# Exploring a nanobody interface with Kelch domain containing 9

Target, Kelch domain containing 9 from Amniota (possibly one domain): MTQLSRLVGTEKGSQQGPKGLRHHSCTVVAPFAVIFGGETLARGRDAICNDLYIYDARASPASWFRFPSSSHAQKRCGHRTCLWNDKLYLVGGFGADGKTPCPEICSLRILP

Starting nanobody: EVQLVESGGGLVQAGGSLRLSCVASGITSSYFMQAWYRQPPGNERDWVATILGYLPYEADSVKGRFTVSRDNAKNTLYLQMNSLEPEDTATYYCWDFMYNIWGQGTLVTVSS

The predicted pose of the binder on its target:
């Protein structure tokens, strides 16, 4: 599933959200929602992901942007995220094997 | 009033490099997401690269050759293009996600 780079607001469904995701995080960065990681329920080798989705509820219909396999943070599920100043902090969860804890707090500079 | 102005395009030999700039005016430094698209002659506009805050993402077709970056002090988005190929010939547009606006474009021509 890839919908990065399409024109926003052309049509609902032209940029599709996740096809099934659990144990992901969701943090509001108004007017957007930032969704990171979790377990994808689509069939594949790597269920636990480091995909990042942006949900834009301003659009009608609402639209999604997907950034697959983000190299900016490791795969994880069961974590939480929060926004502090210009960074999205990622706390806890388990890594790609679903068993090894993510012990460090890491951050993504998602705001300028 | 919000405006985006691209510059830096031109004629370059295959294997060469160019740096494109997109200067934003009338906008505060609250850019969340900005992108580069390109439109090859006779074709649809394709996604090239996006910066989400400080997180760069490049399309697979240009990964390793193109780098998107931003200078927040100058409100300027950059696209560094290396190892240019004739297939990179296109008009390059910048796009601001928050305001859903496009620049006028800058033409890049890559000759053999």
């Amino acid at each position: 599933m890839t919908q990065l780079s399409r024109l926003v607001g052309t049509e609902k469904g032209s940029q599709q959200g996740p096809k099934g995701l659990r144990h992901h995080s969701c943090t509001v960065v108004a007017p957007f929602a930032v969704i990171f990681g979790g377990e994808t329920l689509a069939r594949g080798r790597d269920a636990i992901c480091n995909d990042l989705y942006i949900y834009d509820a301003r659009a009608s219909p609402a639209s999604w942007f997907r950034f697959p396999s983000s190299s900016h943070a490791q795969k994880r599920c069961g974590h939480r995220t929060c926004l502090w100043n210009d960074k999205l902090y990622l706390v806890g969860g388990f890594g790609a094997d679903g068993k090894t804890p993510c012990p460090e707090i890491c951050s993504l500079r998602i705001l300028p | 009033e919000v405006q985006l102005v691209e510059s830096g395009g031109g004629l370059v030999q295959a294997g060469g490099s160019l740096r494109l700039s997109c200067v934003a005016s009338g906008i505060t430094s609250s850019y969340f997401m900005q992108a580069w698209y390109r439109q090859p002659p006779g074709n649809e506009r394709d996604w090239v690269a996006t910066i989400l805050g400080y997180l760069p993402y490049e399309a697979d077709s240009v990964k390793g050759r193109f780098t998107v970056s931003r200078d927040n002090a100058k409100n300027t988005l950059y696209l560094q293009m290396n190892s240019l190929e004739p297939e990179d010939t296109a008009t390059y547009y910048c796009w601001d996600f928050m305001y859903n606006i496009w620049g006028q474009g800058t033409l890049v021509t890559v000759s053999s």

The site centres on hydrophobic strand residues of the target, including F32, V34, L52, I54, F65 and F67. Target R58, H72 and the L108–P112 tail also belong to it.

All structures and binding effects described here are computed, and none has been measured. Numbering is sequential along each chain, without an antibody scheme. Mutations always belong to the nanobody, and the residues it touches are marked "target". Each mutant is built on and compared with the baseline, the best design so far.

## Mutant 1

Q: M33 in CDR1 rests against target F65 and F67. What does M33F do?

A: Predicted affinity decreases sharply, and no reliable pose emerges. The rigid ring may not fit these surroundings as flexible methionine does.

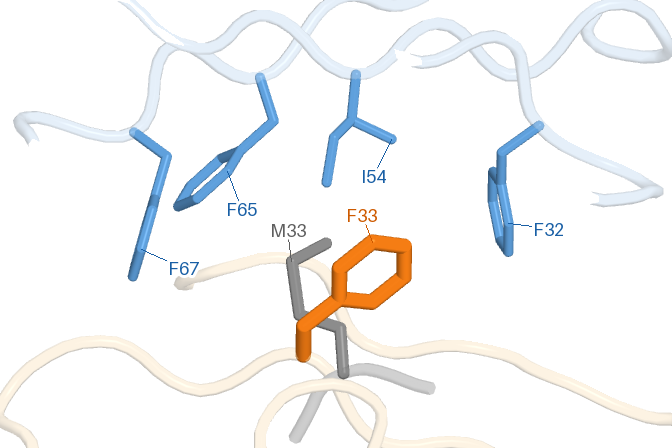
M33F beside target F32, I54, F65 and F67, with the old side chain gray, the new one orange and target residues blue. The close-ups each come from a single predicted structure, whose polar contacts are dashed; the text follows the consensus of the predictions, so the two can differ.

## Mutant 2

Q: L55 in CDR2 touches target H72 and L108. How does L55G fare?

A: It falls far behind in the prediction, without a dependable pose. Removing the side chain probably costs packing and loosens the loop.

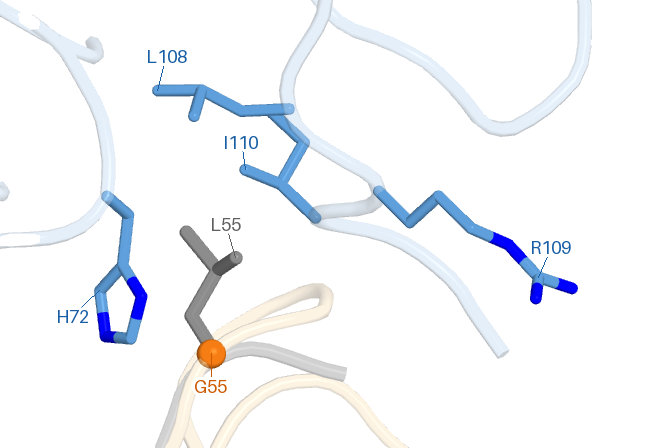
L55G overlaid on the baseline pose, near target H72 and L108.

## Mutant 3

Q: M33 meets target F65 and F67, L52 meets target L52, I54 and F67, and Y54 hydrogen-bonds to target R109. What follows from M33F+L52F+Y54F?

A: The mutant underperforms in silico. The pose shifts, placing F33 on target F32, I54 and F67, and F52 on target V34, I54 and I110. F54 keeps the backbone hydrogen bond to target R109 but loses the other one, which may contribute.

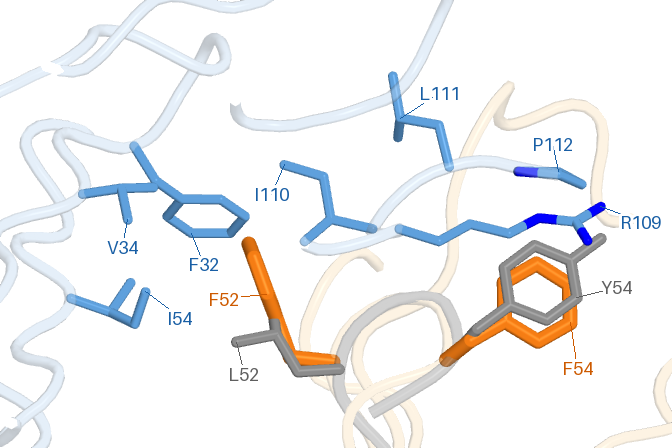
L52F and Y54F with target V34, I54, R109 and I110.

## Mutant 4

Q: S29 has no steady partner, G53 grazes target R109–P112, and W95 in CDR3 contacts target F65. What about S29F+G53R+W95Q?

A: It is far inferior by the score and cannot be placed reliably. Crowding by arginine or loss of the tryptophan ring could be responsible.

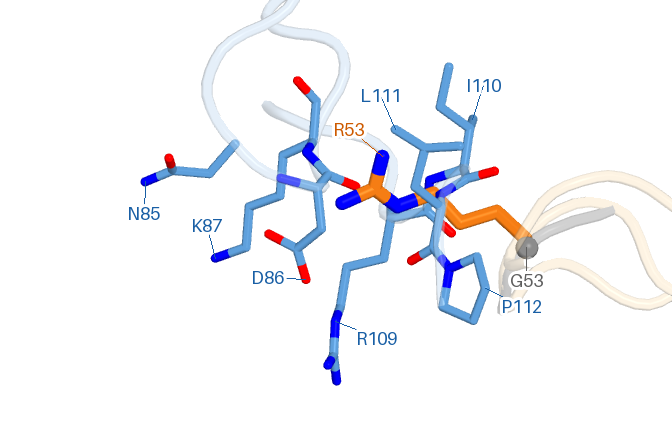
G53R overlaid on the baseline pose, near target D86 and R109–P112.

## Mutant 5

Q: S30 brushes target P112, Y57 touches target F67 and H72 and hydrogen-bonds to target S70, and N100 lacks steady contacts. How does S30Y+Y57K+N100W compare?

A: Predicted affinity decreases greatly, leaving the pose uncertain. Lysine may replace the aromatic packing poorly, though its effect is not isolated.

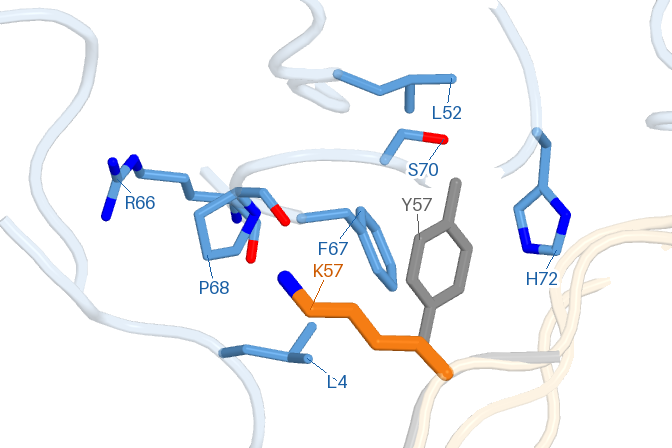
Y57K overlaid on the baseline pose, near target F67, S70 and H72.

## Mutant 6

Q: S29 makes no lasting contact, nanobody F32 meets target F32, I54 and L111, and Y54 lies along target R109, L111 and P112. What does S29G+F32L+Y54D do?

A: It underperforms badly in silico, with no convincing pose. Losing two rings plausibly strips away hydrophobic contact.

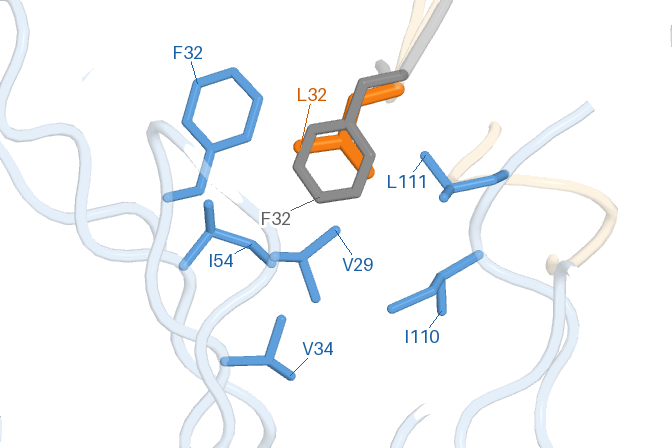
F32L with target F32, I54 and L111.

## Mutant 7

Q: M33 and L52 share target F67, while F97 in CDR3 touches target F32, D56 and F65. What happens with M33F+L52F+F97V?

A: Predicted affinity increases, and all three mutations enter the baseline. In a shifted pose, F33 contacts target F32, I54 and F65, and F52 reaches target V34, I54 and I110. V97 retains the backbone hydrogen bond to target R58.

Mutant 3 has the same two new rings, so the difference lies in shrinking residue 97, keeping Y54, or both. Valine may leave room for F33, since both touch target F32 and F65.

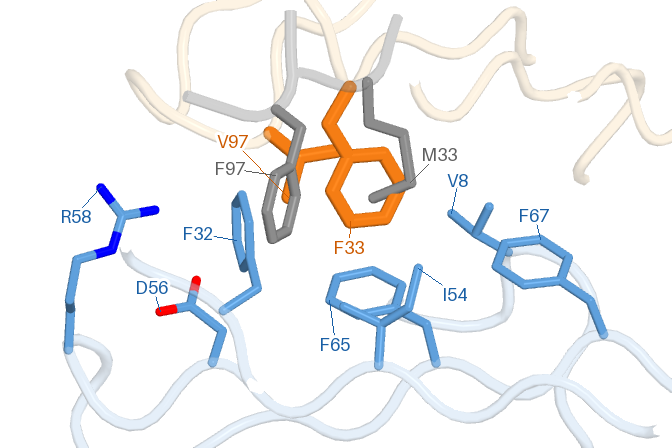
F97V and M33F with target F32, I54, R58 and F65.

## Mutant 8

Q: F52 touches target V34, I54 and I110, while the backbones of V97 and M98 hydrogen-bond to target R58. How does F52L+V97F+M98E fare?

A: It comes out far behind in the prediction and lacks a trustworthy pose. It recreates the F33, L52 and F97 combination of mutant 1, so glutamate need not be the cause.

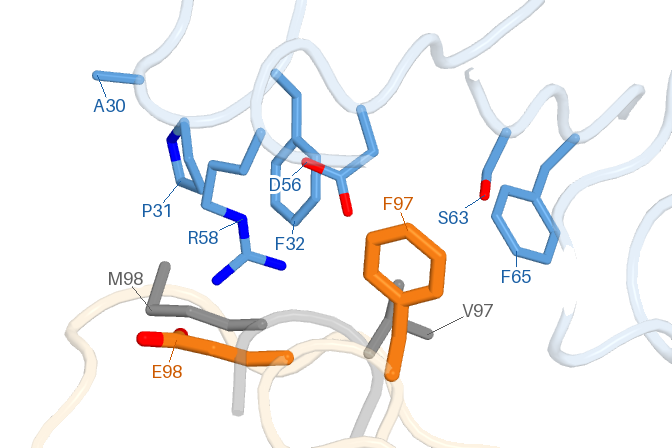
V97F and M98E with target P31, F32, R58 and F65.

## Mutant 9

Q: M98 leans on target P31 and F32. What does M98Y change?

A: Predicted affinity is about the same, and M98 stays. Tyrosine keeps those partners and the hydrogen bond to target R58, whose use of the backbone may explain the tolerance.

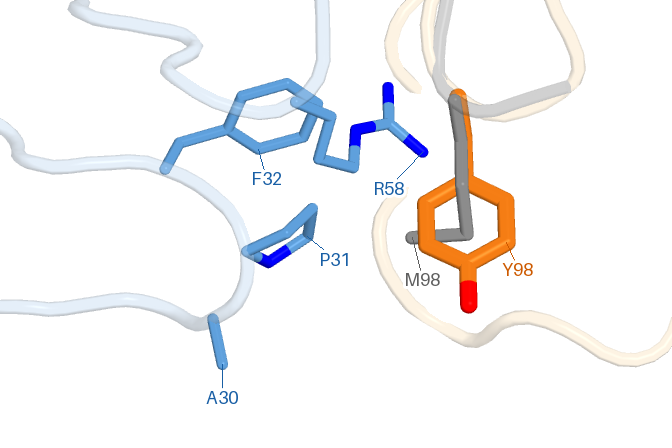
M98Y with target P31, F32 and R58.

## Mutant 10

Q: F33 and F52 share target I54, and W95 touches target V8 and F65. What follows from F33L+F52L+W95Y?

A: The result is inferior by the score. L33 gives up target F32 and I54 while gaining target F67, L52 trades target V34 for target L52, and Y95 keeps only target V8. Smaller side chains probably fill the site less fully.

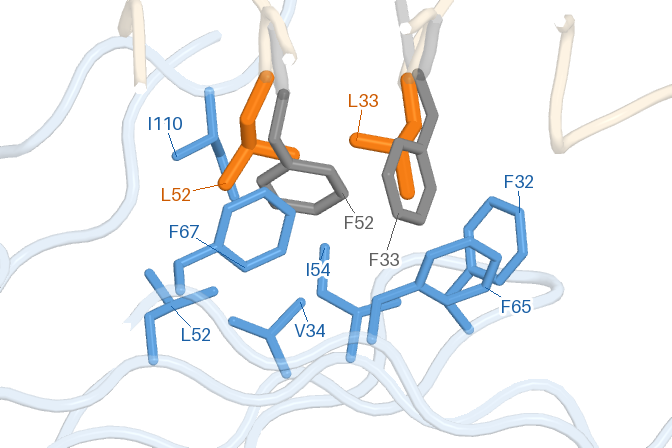
F52L and F33L with target F32, V34, I54 and F65.

## Mutant 11

Q: F52 contacts target V34, I54 and I110, P56 hydrogen-bonds through its backbone to target H72, and Y57 touches target L52, F67, S70 and H72. What about F52L+P56V+Y57F?

A: Predicted affinity decreases steeply. The pose shifts, with L52 on target F32 and I54, V56 at target R109, and F57 reaching target V34 and L108. Proline may have held CDR2 in shape, but the three effects cannot be separated.

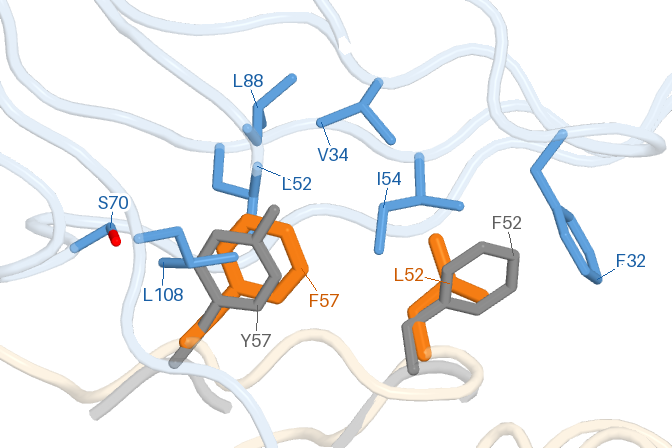
Y57F and F52L near target V34, L52 and I54, with the baseline overlaid on the new pose.

## Mutant 12

Q: Nanobody F32 touches target F32, T50 touches target V8 and F67, and N100 has no regular partner. How does F32Y+T50G+N100W compare?

A: It underperforms heavily in silico. No reliable pose is available to explain why, though lost threonine packing is one possibility.

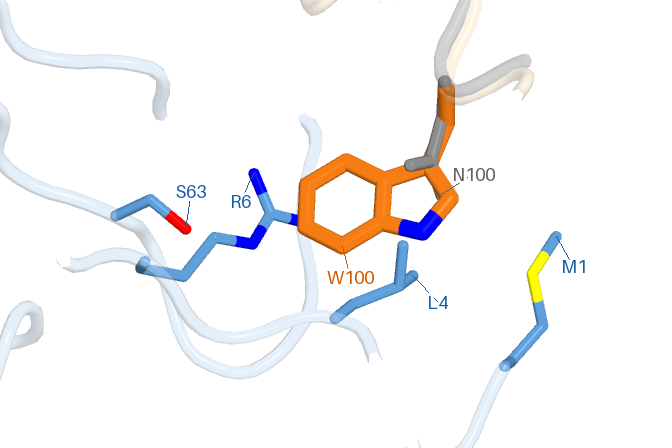
N100W overlaid on the baseline pose, near target M1, L4 and R6.

## Mutant 13

Q: S30 and G53 skim the target's tail, while F33 sits on target F32, I54 and F65. What does S30T+F33R+G53E do?

A: The prediction puts it far behind, with no settled pose. New charges beside hydrophobic residues are probably costly, because they must shed water.

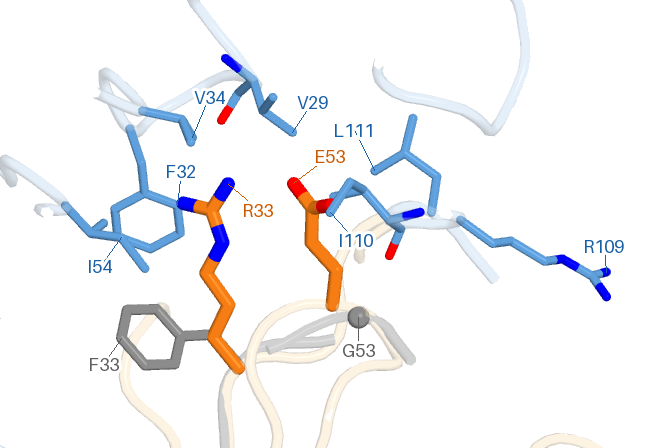
F33R and G53E overlaid on the baseline pose, near target F32, I54 and I110.

## Mutant 14

Q: F33 and V97 share target F32 and F65, and Y57 spans target L52, F67, S70 and H72. What happens with F33H+Y57E+V97R?

A: Predicted affinity decreases drastically, and the pose is unresolved. All three replacements add polarity, which likely suits this greasy surface poorly.

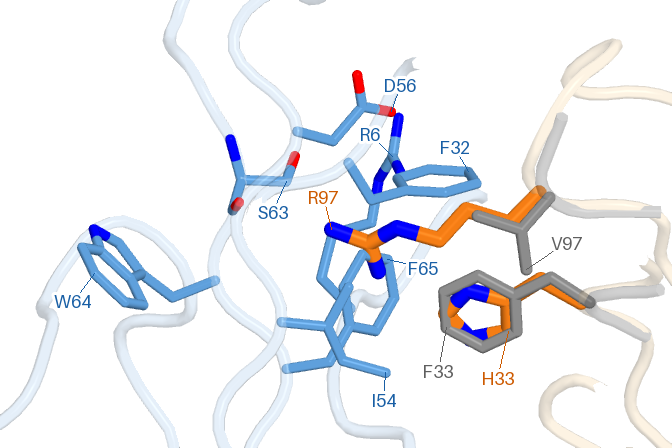
V97R and F33H overlaid on the baseline pose, near target F32, D56 and F65.

## Mutant 15

Q: Y57 lies against target L52, F67, S70 and H72. How does Y57F fare alone?

A: It outperforms the baseline in silico and is carried forward. F57 keeps every partner except target S70, while V97 loses contact with target F32. Tyrosine's original hydrogen bond to target S70 is already absent from the preceding baseline, so the mutation may remove a poorly satisfied hydroxyl.

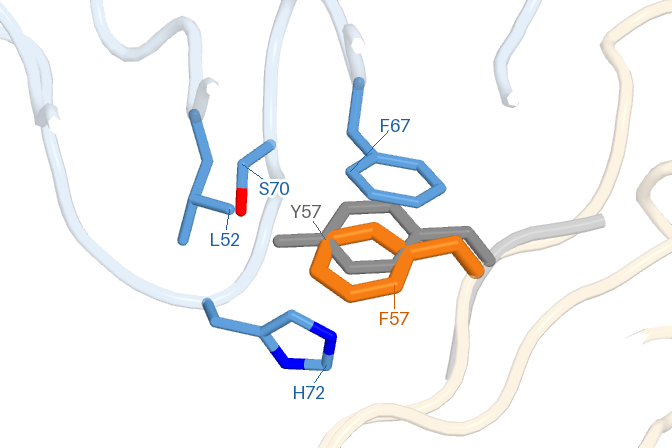
Y57F with target L52, F67, S70 and H72.

## Mutant 16

Q: L55 contacts target H72, L108 and I110. What does L55H do?

A: By the score, it is far inferior. Histidine hydrogen-bonds to target H72 and the backbone of target R109 but loses target I110, and P56 loses its hold on target H72. The new bonds apparently fail to repay those losses.

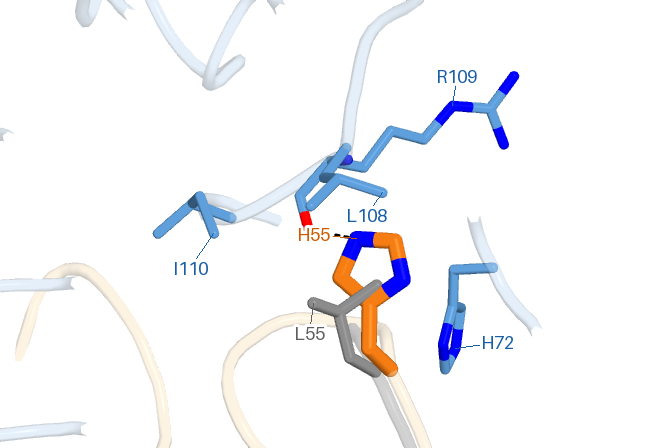
L55H with target H72, L108, R109 and I110.

## Mutant 17

Q: Y54 runs along target R109–P112, pairing backbones with target R109. What follows from Y54K?

A: Predicted affinity decreases. Lysine makes backbone hydrogen bonds to target R109 and I110 but no longer packs against target I110 or L111. The missing ring, or a positive charge near arginine, may explain this.

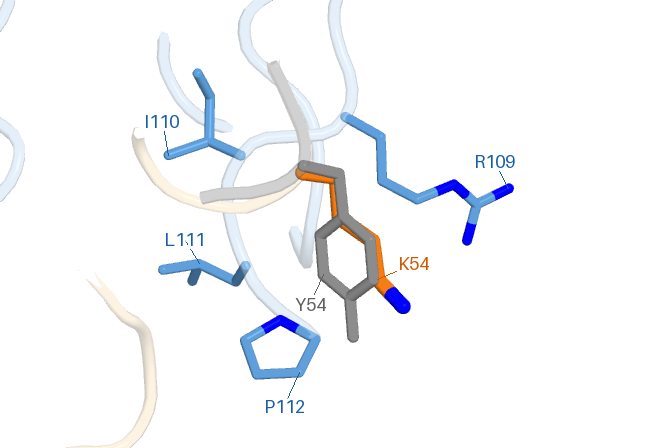
Y54K with target R109–P112.

## Mutant 18

Q: Y31 in CDR1 hydrogen-bonds to the backbone of target V29 and A30 and touches target V29, F32, I110 and L111. How does Y31L compare?

A: The two are roughly level in the prediction, and Y31 stays. Leucine loses the hydrogen bonds but keeps target V29, F32 and L111, suggesting that hydrophobic contact suffices here.

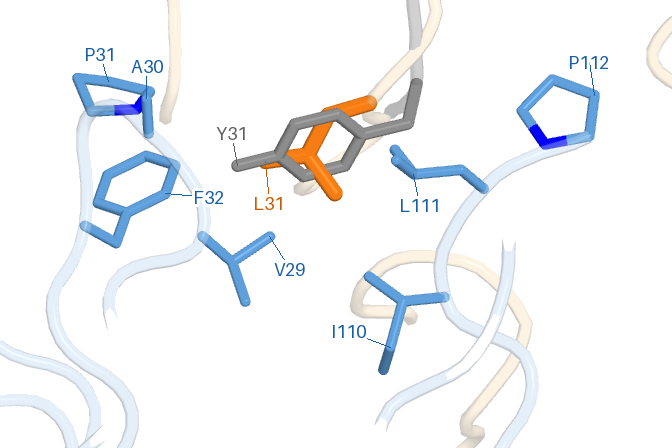
Y31L with target V29, A30, F32 and L111.

## Mutant 19

Q: F33 touches target F32, I54, F65 and F67. What does F33V do?

A: It underperforms severely in silico, without a credible pose. Valine is hydrophobic but probably too short to bridge these residues.

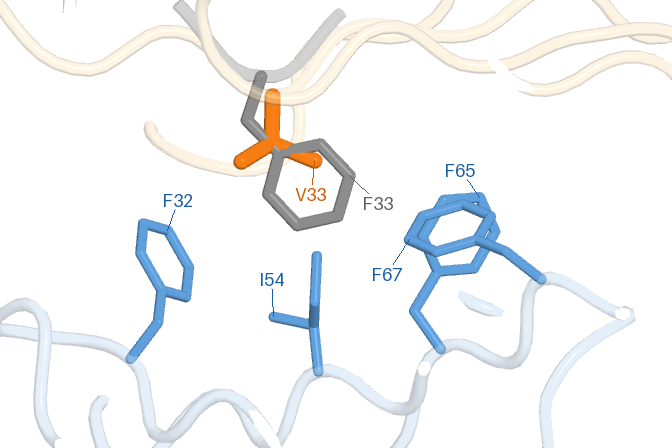
F33V with target F32, I54, F65 and F67.

## The final design and what this target wants

The best design is mutant 15, which carries M33F+L52F+Y57F+F97V and is far superior to the start by the score.

Final sequence: EVQLVESGGGLVQAGGSLRLSCVASGITSSYFFQAWYRQPPGNERDWVATIFGYLPFEADSVKGRFTVSRDNAKNTLYLQMNSLEPEDTATYYCWDVMYNIWGQGTLVTVSS

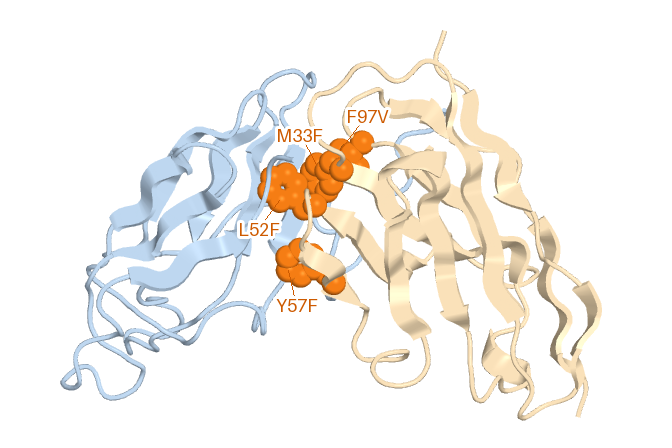
The final complex, with the target pale blue, the nanobody pale orange and the side chains that differ from the start as orange spheres.

The predictions favor phenylalanines at nanobody positions 33, 52 and 57, covering the target's hydrophobic strands. F57 helps as a single mutation, whereas F33 and F52 help only in a combination that includes the smaller V97.

Around this core, they favor aromatic Y54 along the target's tail and nonpolar L55 near target H72 and L108. The modelled interface also uses backbone hydrogen bonds from Y54 to target R109, P56 to target H72, and V97 and M98 to target R58. Position 31 tolerates leucine, and position 98 tolerates tyrosine.

The predictions argue against shrinking F33, putting glycine or histidine at 55, or putting lysine at 54. Charges on the hydrophobic core also look unfavorable, although that evidence comes only from combined mutations.